The target is the dATP/dGTP diphosphohydrolase N-terminal domain-containing protein from a Phycisphaerae bacterium.

Target sequence, possibly a single domain: MRQIMYATKFPELKKEAEDFCRGYFNQFEENIKTWPNEDGYHHRIAAALNACSFLREIAKRSGNTSLEQEYARKMTLYQNRRHLLLKRKRW

Starting minibinder: PSSRNNDYIASILPQILSHYPDLTEEQERKLLDMIRRAKRKLRNGEPVSDAEVEEALELYEEVRRSLA

A model of the two together, with the target as the first chain:
Amino acid sequence: MRQIMYATKFPELKKEAEDFCRGYFNQFEENIKTWPNEDGYHHRIAAALNACSFLREIAKRSGNTSLEQEYARKMTLYQNRRHLLLKRKRW
Amino acid sequence: PSSRNNDYIASILPQILSHYPDLTEEQERKLLDMIRRAKRKLRNGEPVSDAEVEEALELYEEVRRSLA
């Protein structure tokens, strides 16, 4: 499987996708500080994990090991929170 | 439009980028336009429309079908 971040005809596409994912993830992290643990929250965490994964891959390909590890840590943190929320939604 | 549309777009668009790198030039242009619009709406606190989510899903399915 080839990834767009390695071979795109539009270099600006990678940059715009990075800017979008960073903006979304930053807003998620600000909002999560004040959010109650409500039902729709696990969808937002899932989207944040996707954005974080994209940002982690960019950091890895750029050789920024410190940033890559920070995103990896954040992915683990929010994967665990999502798991806990899904357990609480026993319906 | 639902506030969850921003979450859907944040999941769909990066996934198209991450899994389907050999898009046609037209598909890449469409994706770029979608990302720029979503970025503007995110910055302004405006939710993306249902039509924008459907447009992204159609592109995802189109790309997925071409890889099958």

Nothing here has been measured, and every structure and outcome is a computed prediction.

What happens when the binder's second helix changes Glu25 to Pro and Glu28 to Leu? This variant scores far below the starting design, which remains the reference, the best design so far. Glu28 hydrogen-bonds to target Thr8 and the backbone of target Lys9 and Phe10, whereas leucine offers only nonpolar contact with target Tyr6 and Phe10. Binder positions 25 and 29 also let go of target Phe10. Either change could be responsible.

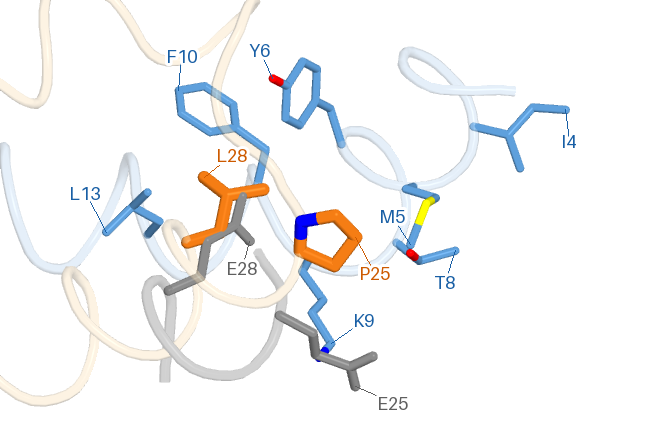
Glu28 to Leu and Glu25 to Pro near target Tyr6, Thr8 and Phe10, with old side chains gray, new ones orange and target residues blue. Throughout, dashed lines are the polar contacts of just the one model drawn; a bond that most other predictions lack is treated as absent in the text.

How do Pro21 to Leu and Leu42 to Ala fare together? They are expected to reduce affinity. At the end of the first helix, Pro21 rests on target Arg2 and Ile4, while its replacement merely grazes target Tyr6. In the second helix, Leu42 covers target Phe20, Gly23, Tyr24 and Gln27, a patch that alanine seems too short to reach.

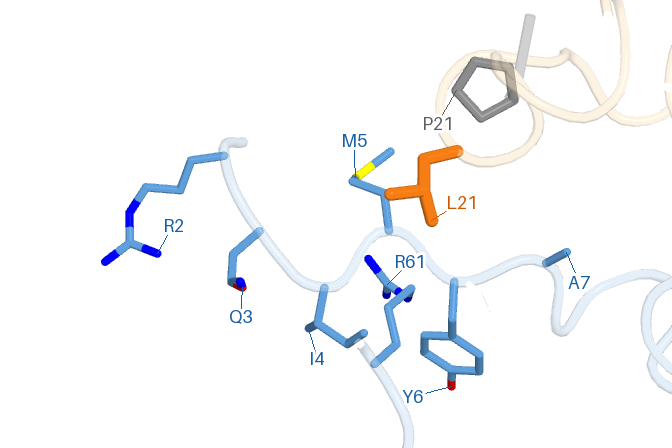
Pro21 to Leu beside target Arg2, Ile4 and Tyr6.

What about Leu32 to Gly with Glu62 to Asp? The variant scores level with the reference and is not adopted. Leu32 lies against target Glu12, Leu13 and Glu16, and glycine gives up nearly all of this, while binder Arg36 loses its salt bridge to target Glu16. Position 62, in the third helix, has no lasting target contact either way. The contacts do not explain why the losses cost so little.

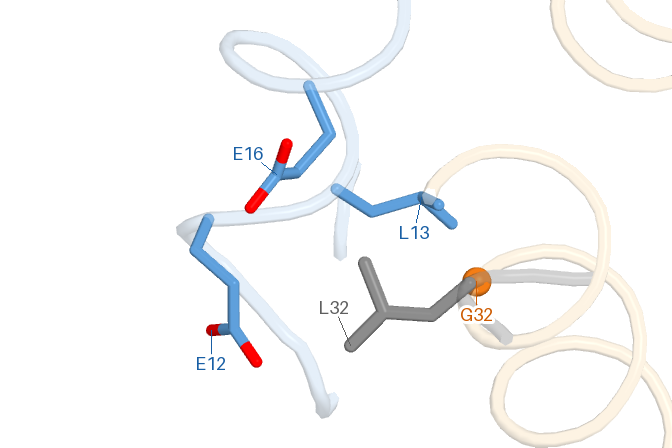
Leu32 to Gly opposite target Glu12, Leu13 and Glu16.

How does the second helix take Glu28 to Lys, Leu32 to Ile, Ile35 to Thr and Leu42 to Val? Predicted affinity drops sharply, and the binder cannot be reliably placed. All four original residues touch the target, with Ile35 against target Glu16 and Ala17. Reversing a charge while reshaping three nonpolar side chains may disturb too much of this face.

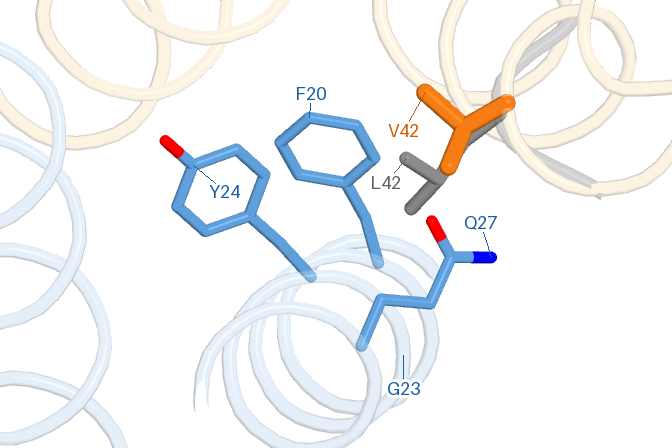
Leu42 to Val, superimposed on the reference pose, near target Phe20, Tyr24 and Gln27.

What follows from Arg4 to Lys, Asp7 to Met, Leu32 to Tyr and Leu42 to Lys? The result falls far below the reference, with no dependable model of the complex. In the first helix, Asp7 forms a hydrogen bond with target Tyr24 and a salt bridge with target Arg44. Methionine cannot replace that chemistry, although the other changes may share the blame.

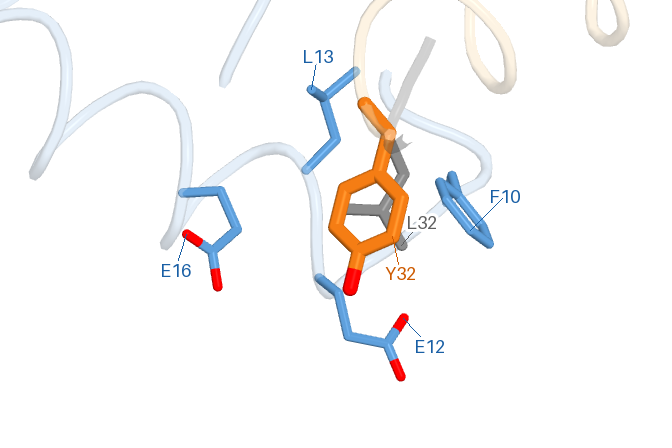
Leu32 to Tyr among target Phe10, Glu12, Leu13 and Glu16.

Where do Ser3 to Asp, Ser11 to Ala, Leu32 to Trp and Arg36 to Asn lead? They are expected to reduce affinity greatly, and the binder's placement becomes uncertain. Alanine lacks the hydroxyl with which Ser11 bonds to target Asn50, and asparagine lacks the charge that pairs Arg36 with target Glu16. Tryptophan might also crowd the interface, while Ser3 only brushes target Arg44 to begin with.

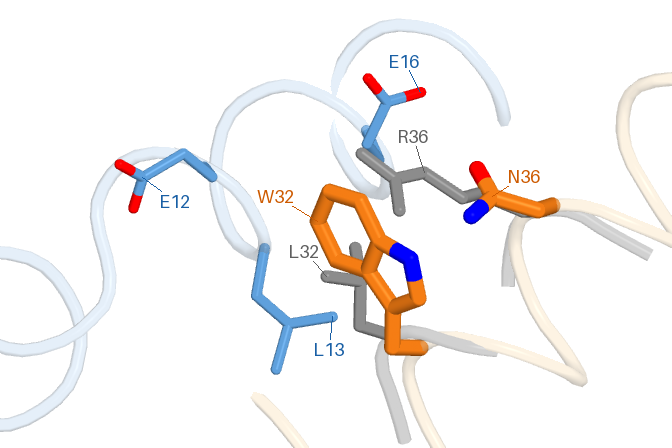
Leu32 to Trp and Arg36 to Asn facing target Glu12, Leu13 and Glu16.

What does Ala10 to Val do by itself? It is expected to enhance affinity, and this variant becomes the reference. From the first helix, alanine touches target Phe20 and Tyr24. Valine keeps both, reaches target Ala47, and hydrogen-bonds through its backbone to target Asn50. Its two extra methyl groups probably fill spare room in a nonpolar hollow. Nearby, binder Asp7 also meets target Ala47, and binder Ser18 replaces Leu17 against target Phe54.

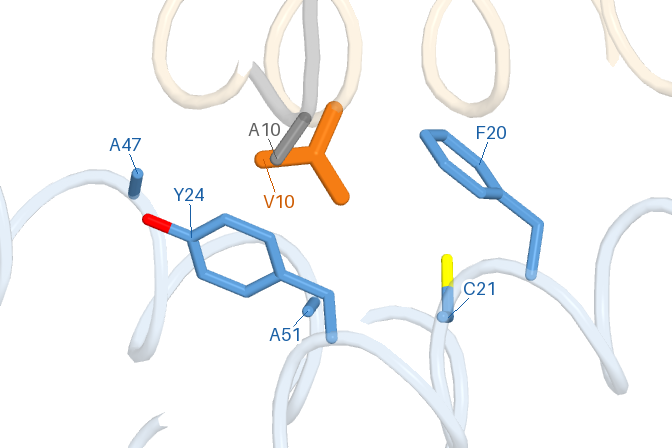
Ala10 to Val among target Phe20, Tyr24 and Ala47.

With Val10 in place, how do Arg4 to Tyr, Ile9 to Val, Arg29 to Tyr and Leu31 to Arg perform? They score far below the reference and yield no trustworthy pose. Before the changes, Arg4 hydrogen-bonds to target His43, while Ile9, Arg29 and Leu31 touch target Phe20, Phe10 and Leu13, respectively. Putting a charge against nonpolar target Leu13 is one plausible cost.

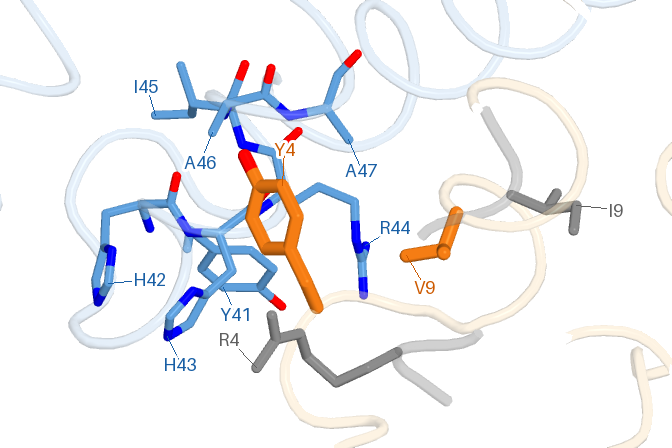
Arg4 to Tyr and Ile9 to Val, superimposed on the reference pose, with target His43, Arg44 and Ala47.

What comes of Asn6 to Asp, Val10 to Phe, Ser18 to Ala and Leu42 to Ala? A large loss of affinity is predicted. Phenylalanine still meets target Phe20 and Tyr24 but misses target Ala47 and Asn50, and binder Asp7 loses its hydrogen bond to target Tyr24. The ring may be too big for the hollow, though binder positions 6, 18 and 42 also fall out of contact.

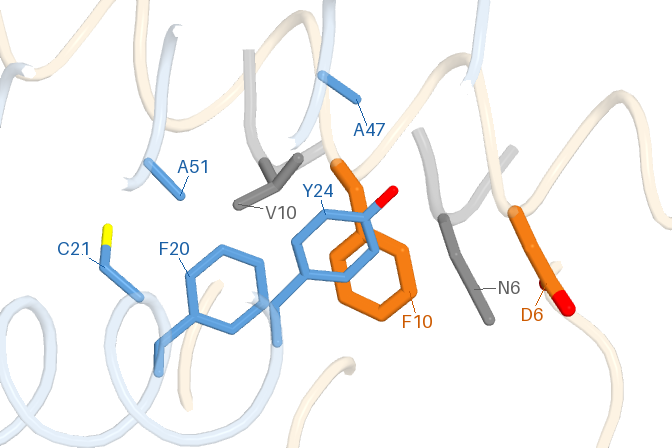
Val10 to Phe and Asn6 to Asp near target Phe20, Tyr24 and Ala47.

How does the design respond to Ser2 to Phe and Tyr20 to Leu? Expected affinity is essentially unchanged, so the reference stands. Neither original residue holds the target steadily. The new Phe2, in the binder's opening loop, lies against target Tyr24, Gln27, Phe28, Asn31 and Arg44, and binder Leu20 reaches target Ile4. Contacts lost by binder Arg4, Asp7 and Ser18 may offset these gains.

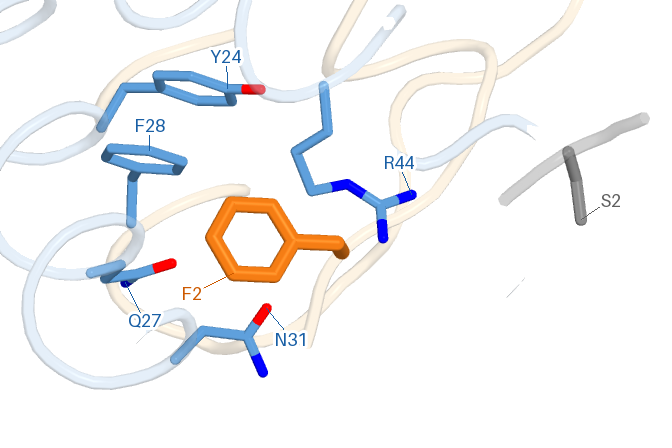
Ser2 to Phe near target Tyr24, Phe28 and Arg44, with the old binder superimposed on the new pose.

What is the effect of Glu28 to Lys with Leu42 to Met? The pair scores far below the reference. Lysine stays against target Phe10 and Leu13 but loses glutamate's hydrogen bonds to the target backbone at Lys9 and Phe10. Methionine keeps target Phe20 and Tyr24 but loses target Gly23 and Gln27. Loosening both ends of the second helix together may be the problem.

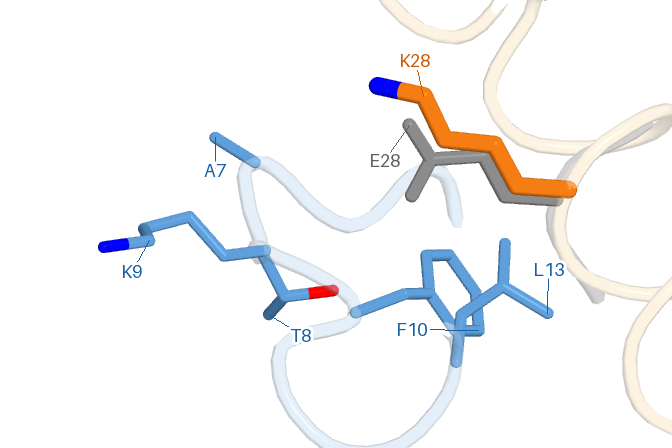
Glu28 to Lys beside target Lys9, Phe10 and Leu13.

And what of Arg4 to Met with Thr24 to Asp? This variant scores about the same as the reference and is set aside. Methionine keeps arginine's contact with target His43 without the hydrogen bond, suggesting that this bond matters little. Binder position 24, in a loop, has no stable target partner in either form.

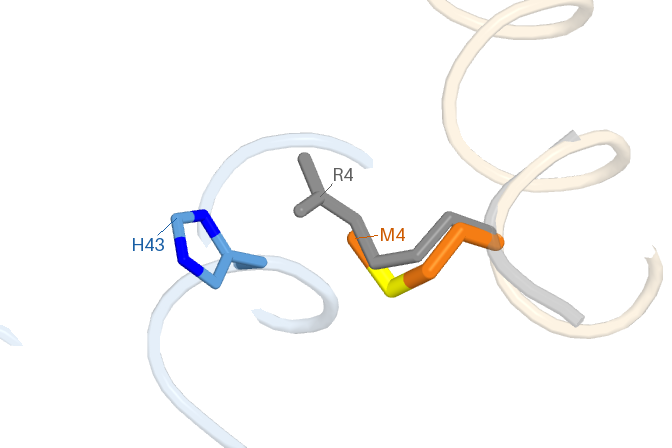
Arg4 to Met next to target His43.

How do Asp7 to Ala, Val10 to Thr, Ser18 to Gly and Glu25 to Met turn out? They are expected to reduce affinity steeply, and no convincing complex emerges. Alanine cannot keep Asp7's bonds to target Tyr24 and Arg44, and threonine brings a hydroxyl to valine's nonpolar site. The other changes alter residues that touch target Phe54, Lys9 and Phe10, so no single cause can be assigned.

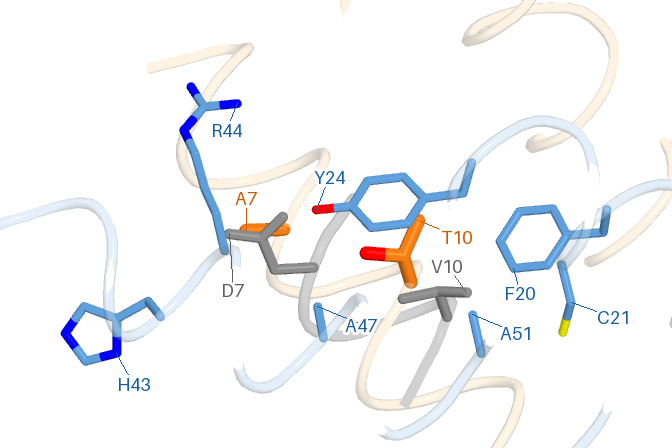
Val10 to Thr and Asp7 to Ala with target Phe20, Tyr24, Arg44 and Ala47.

What do Val10 to Trp and Leu32 to Arg bring? The variant lands far below the reference. Like phenylalanine, tryptophan touches target Phe20 and Tyr24 without target Ala47 or Asn50, and binder Asp7 again loses its bond to target Tyr24. The repetition suggests a size limit at position 10. Arginine keeps most of Leu32's partners, apart from target Phe10, but may also contribute.

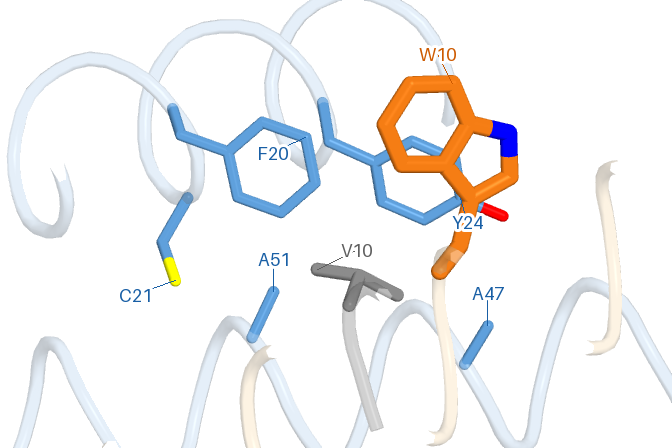
Val10 to Trp among target Phe20, Tyr24 and Ala47.

What results from Ser11 to Asp, Glu28 to Arg, Leu32 to Gly and Leu42 to Met? Computed affinity is much lower, and the pose is unresolved. Glycine at 32 is tolerated in an earlier variant, so suspicion leans toward the other changes or their combination. Aspartate adds a charge near target Ala47 and Asn50, while arginine and methionine echo the unfavorable pairing of Lys28 with Met42.

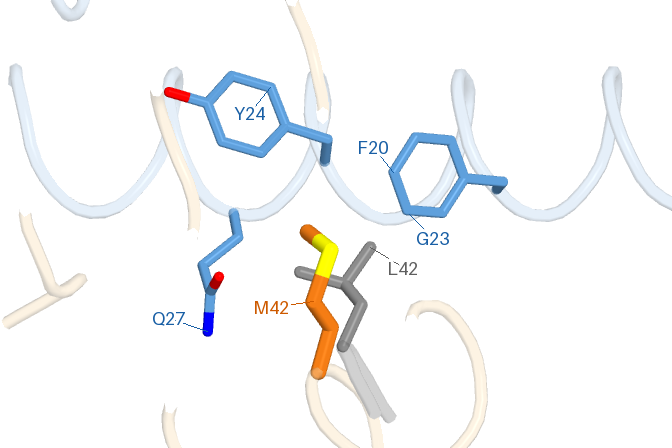
Leu42 to Met facing target Phe20, Tyr24 and Gln27.

How do Ser18 to Leu and Leu42 to His compare with the reference? They score above it, and both are carried forward. Leucine keeps serine's contact with target Phe54 and extends to target Glu57, while binder Leu17 regains target Phe54. Histidine retains target Tyr24 and Gln27 but gives up target Phe20 and Gly23. Better cover for the exposed part of target Phe54 may explain the gain, as may a new backbone hydrogen bond from binder Leu23 to target Lys9, but neither change is tested alone.

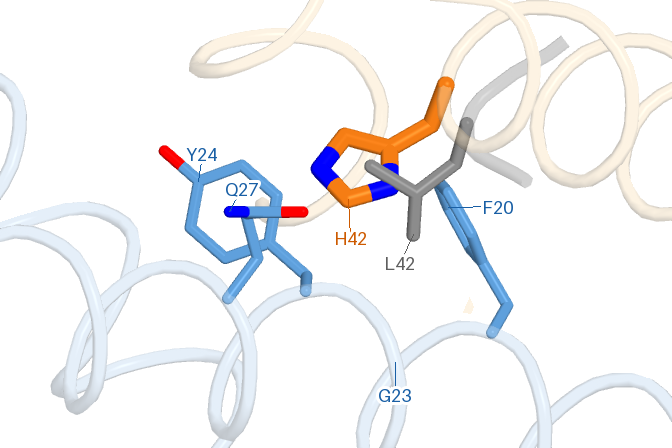
Leu42 to His facing target Phe20, Tyr24 and Gln27.

What happens with Ser2 to Phe, Pro14 to Ala, Tyr20 to Leu and Glu28 to Lys? Together they are expected to enhance affinity, and all four join the reference. Phe2 again covers the patch around target Tyr24 and Phe28, and Leu20 now touches target Leu13. Position 14 trades target Cys21 and Phe54 for target Asn50, and removing proline may let the first helix settle more regularly. Lys28 keeps only target Leu13, so glutamate's backbone bonds appear dispensable here. Pro14 to Ala is the only previously untried change, but the reference also differs, so it cannot take sole credit.

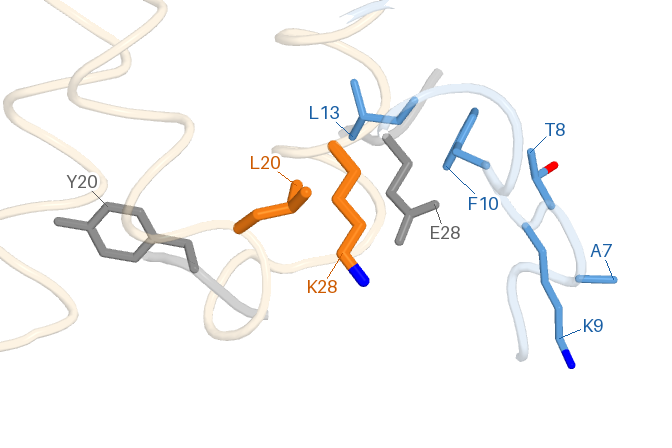
Glu28 to Lys and Tyr20 to Leu near target Lys9, Phe10 and Leu13.

This last variant is the best overall, scoring far above the start with a confidently predicted interface. It carries Ser2 to Phe, Ala10 to Val, Pro14 to Ala, Ser18 to Leu, Tyr20 to Leu, Glu28 to Lys and Leu42 to His.

Final sequence: PFSRNNDYIVSILAQILLHLPDLTEEQKRKLLDMIRRAKRKHRNGEPVSDAEVEEALELYEEVRRSLA

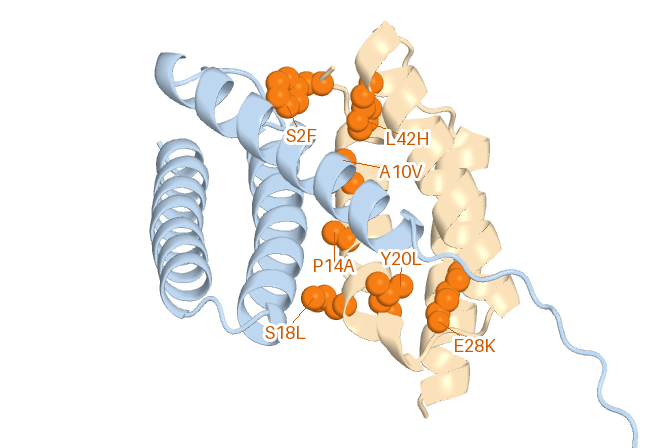
The whole final complex, with the target pale blue, the binder pale orange and side chains that differ from the start as orange spheres.

The predictions favor a binder whose first two helices cover target Leu13, Phe20, Tyr24 and Phe54 with mostly nonpolar side chains. The clearest preference is a compact, branched valine at binder position 10, supported by leucines at 13, 17, 20 and 31, isoleucine at 35 and alanine at 38. Around this core, binder Asp7 pairs with target Tyr24 and Arg44, binder Ser11 bonds to target Ala47 and Asn50, and binder Arg36 and Lys39 meet the acidic target stretch of Glu12, Glu16 and Asp19.

Binder Phe2, Ala14, Leu18, Leu20 and His42 are favored only as parts of combinations. Their contacts can shift, since in the final model His42 rests on target Phe20 and Leu18 has no steady partner. Position 32 can tolerate losing its side chain, and lysine at 28 seems to depend on its company. The predictions argue against large aromatic rings at 10, removing the acid at 7 and shrinking the side chain at 42, though each warning comes from variants with several changes.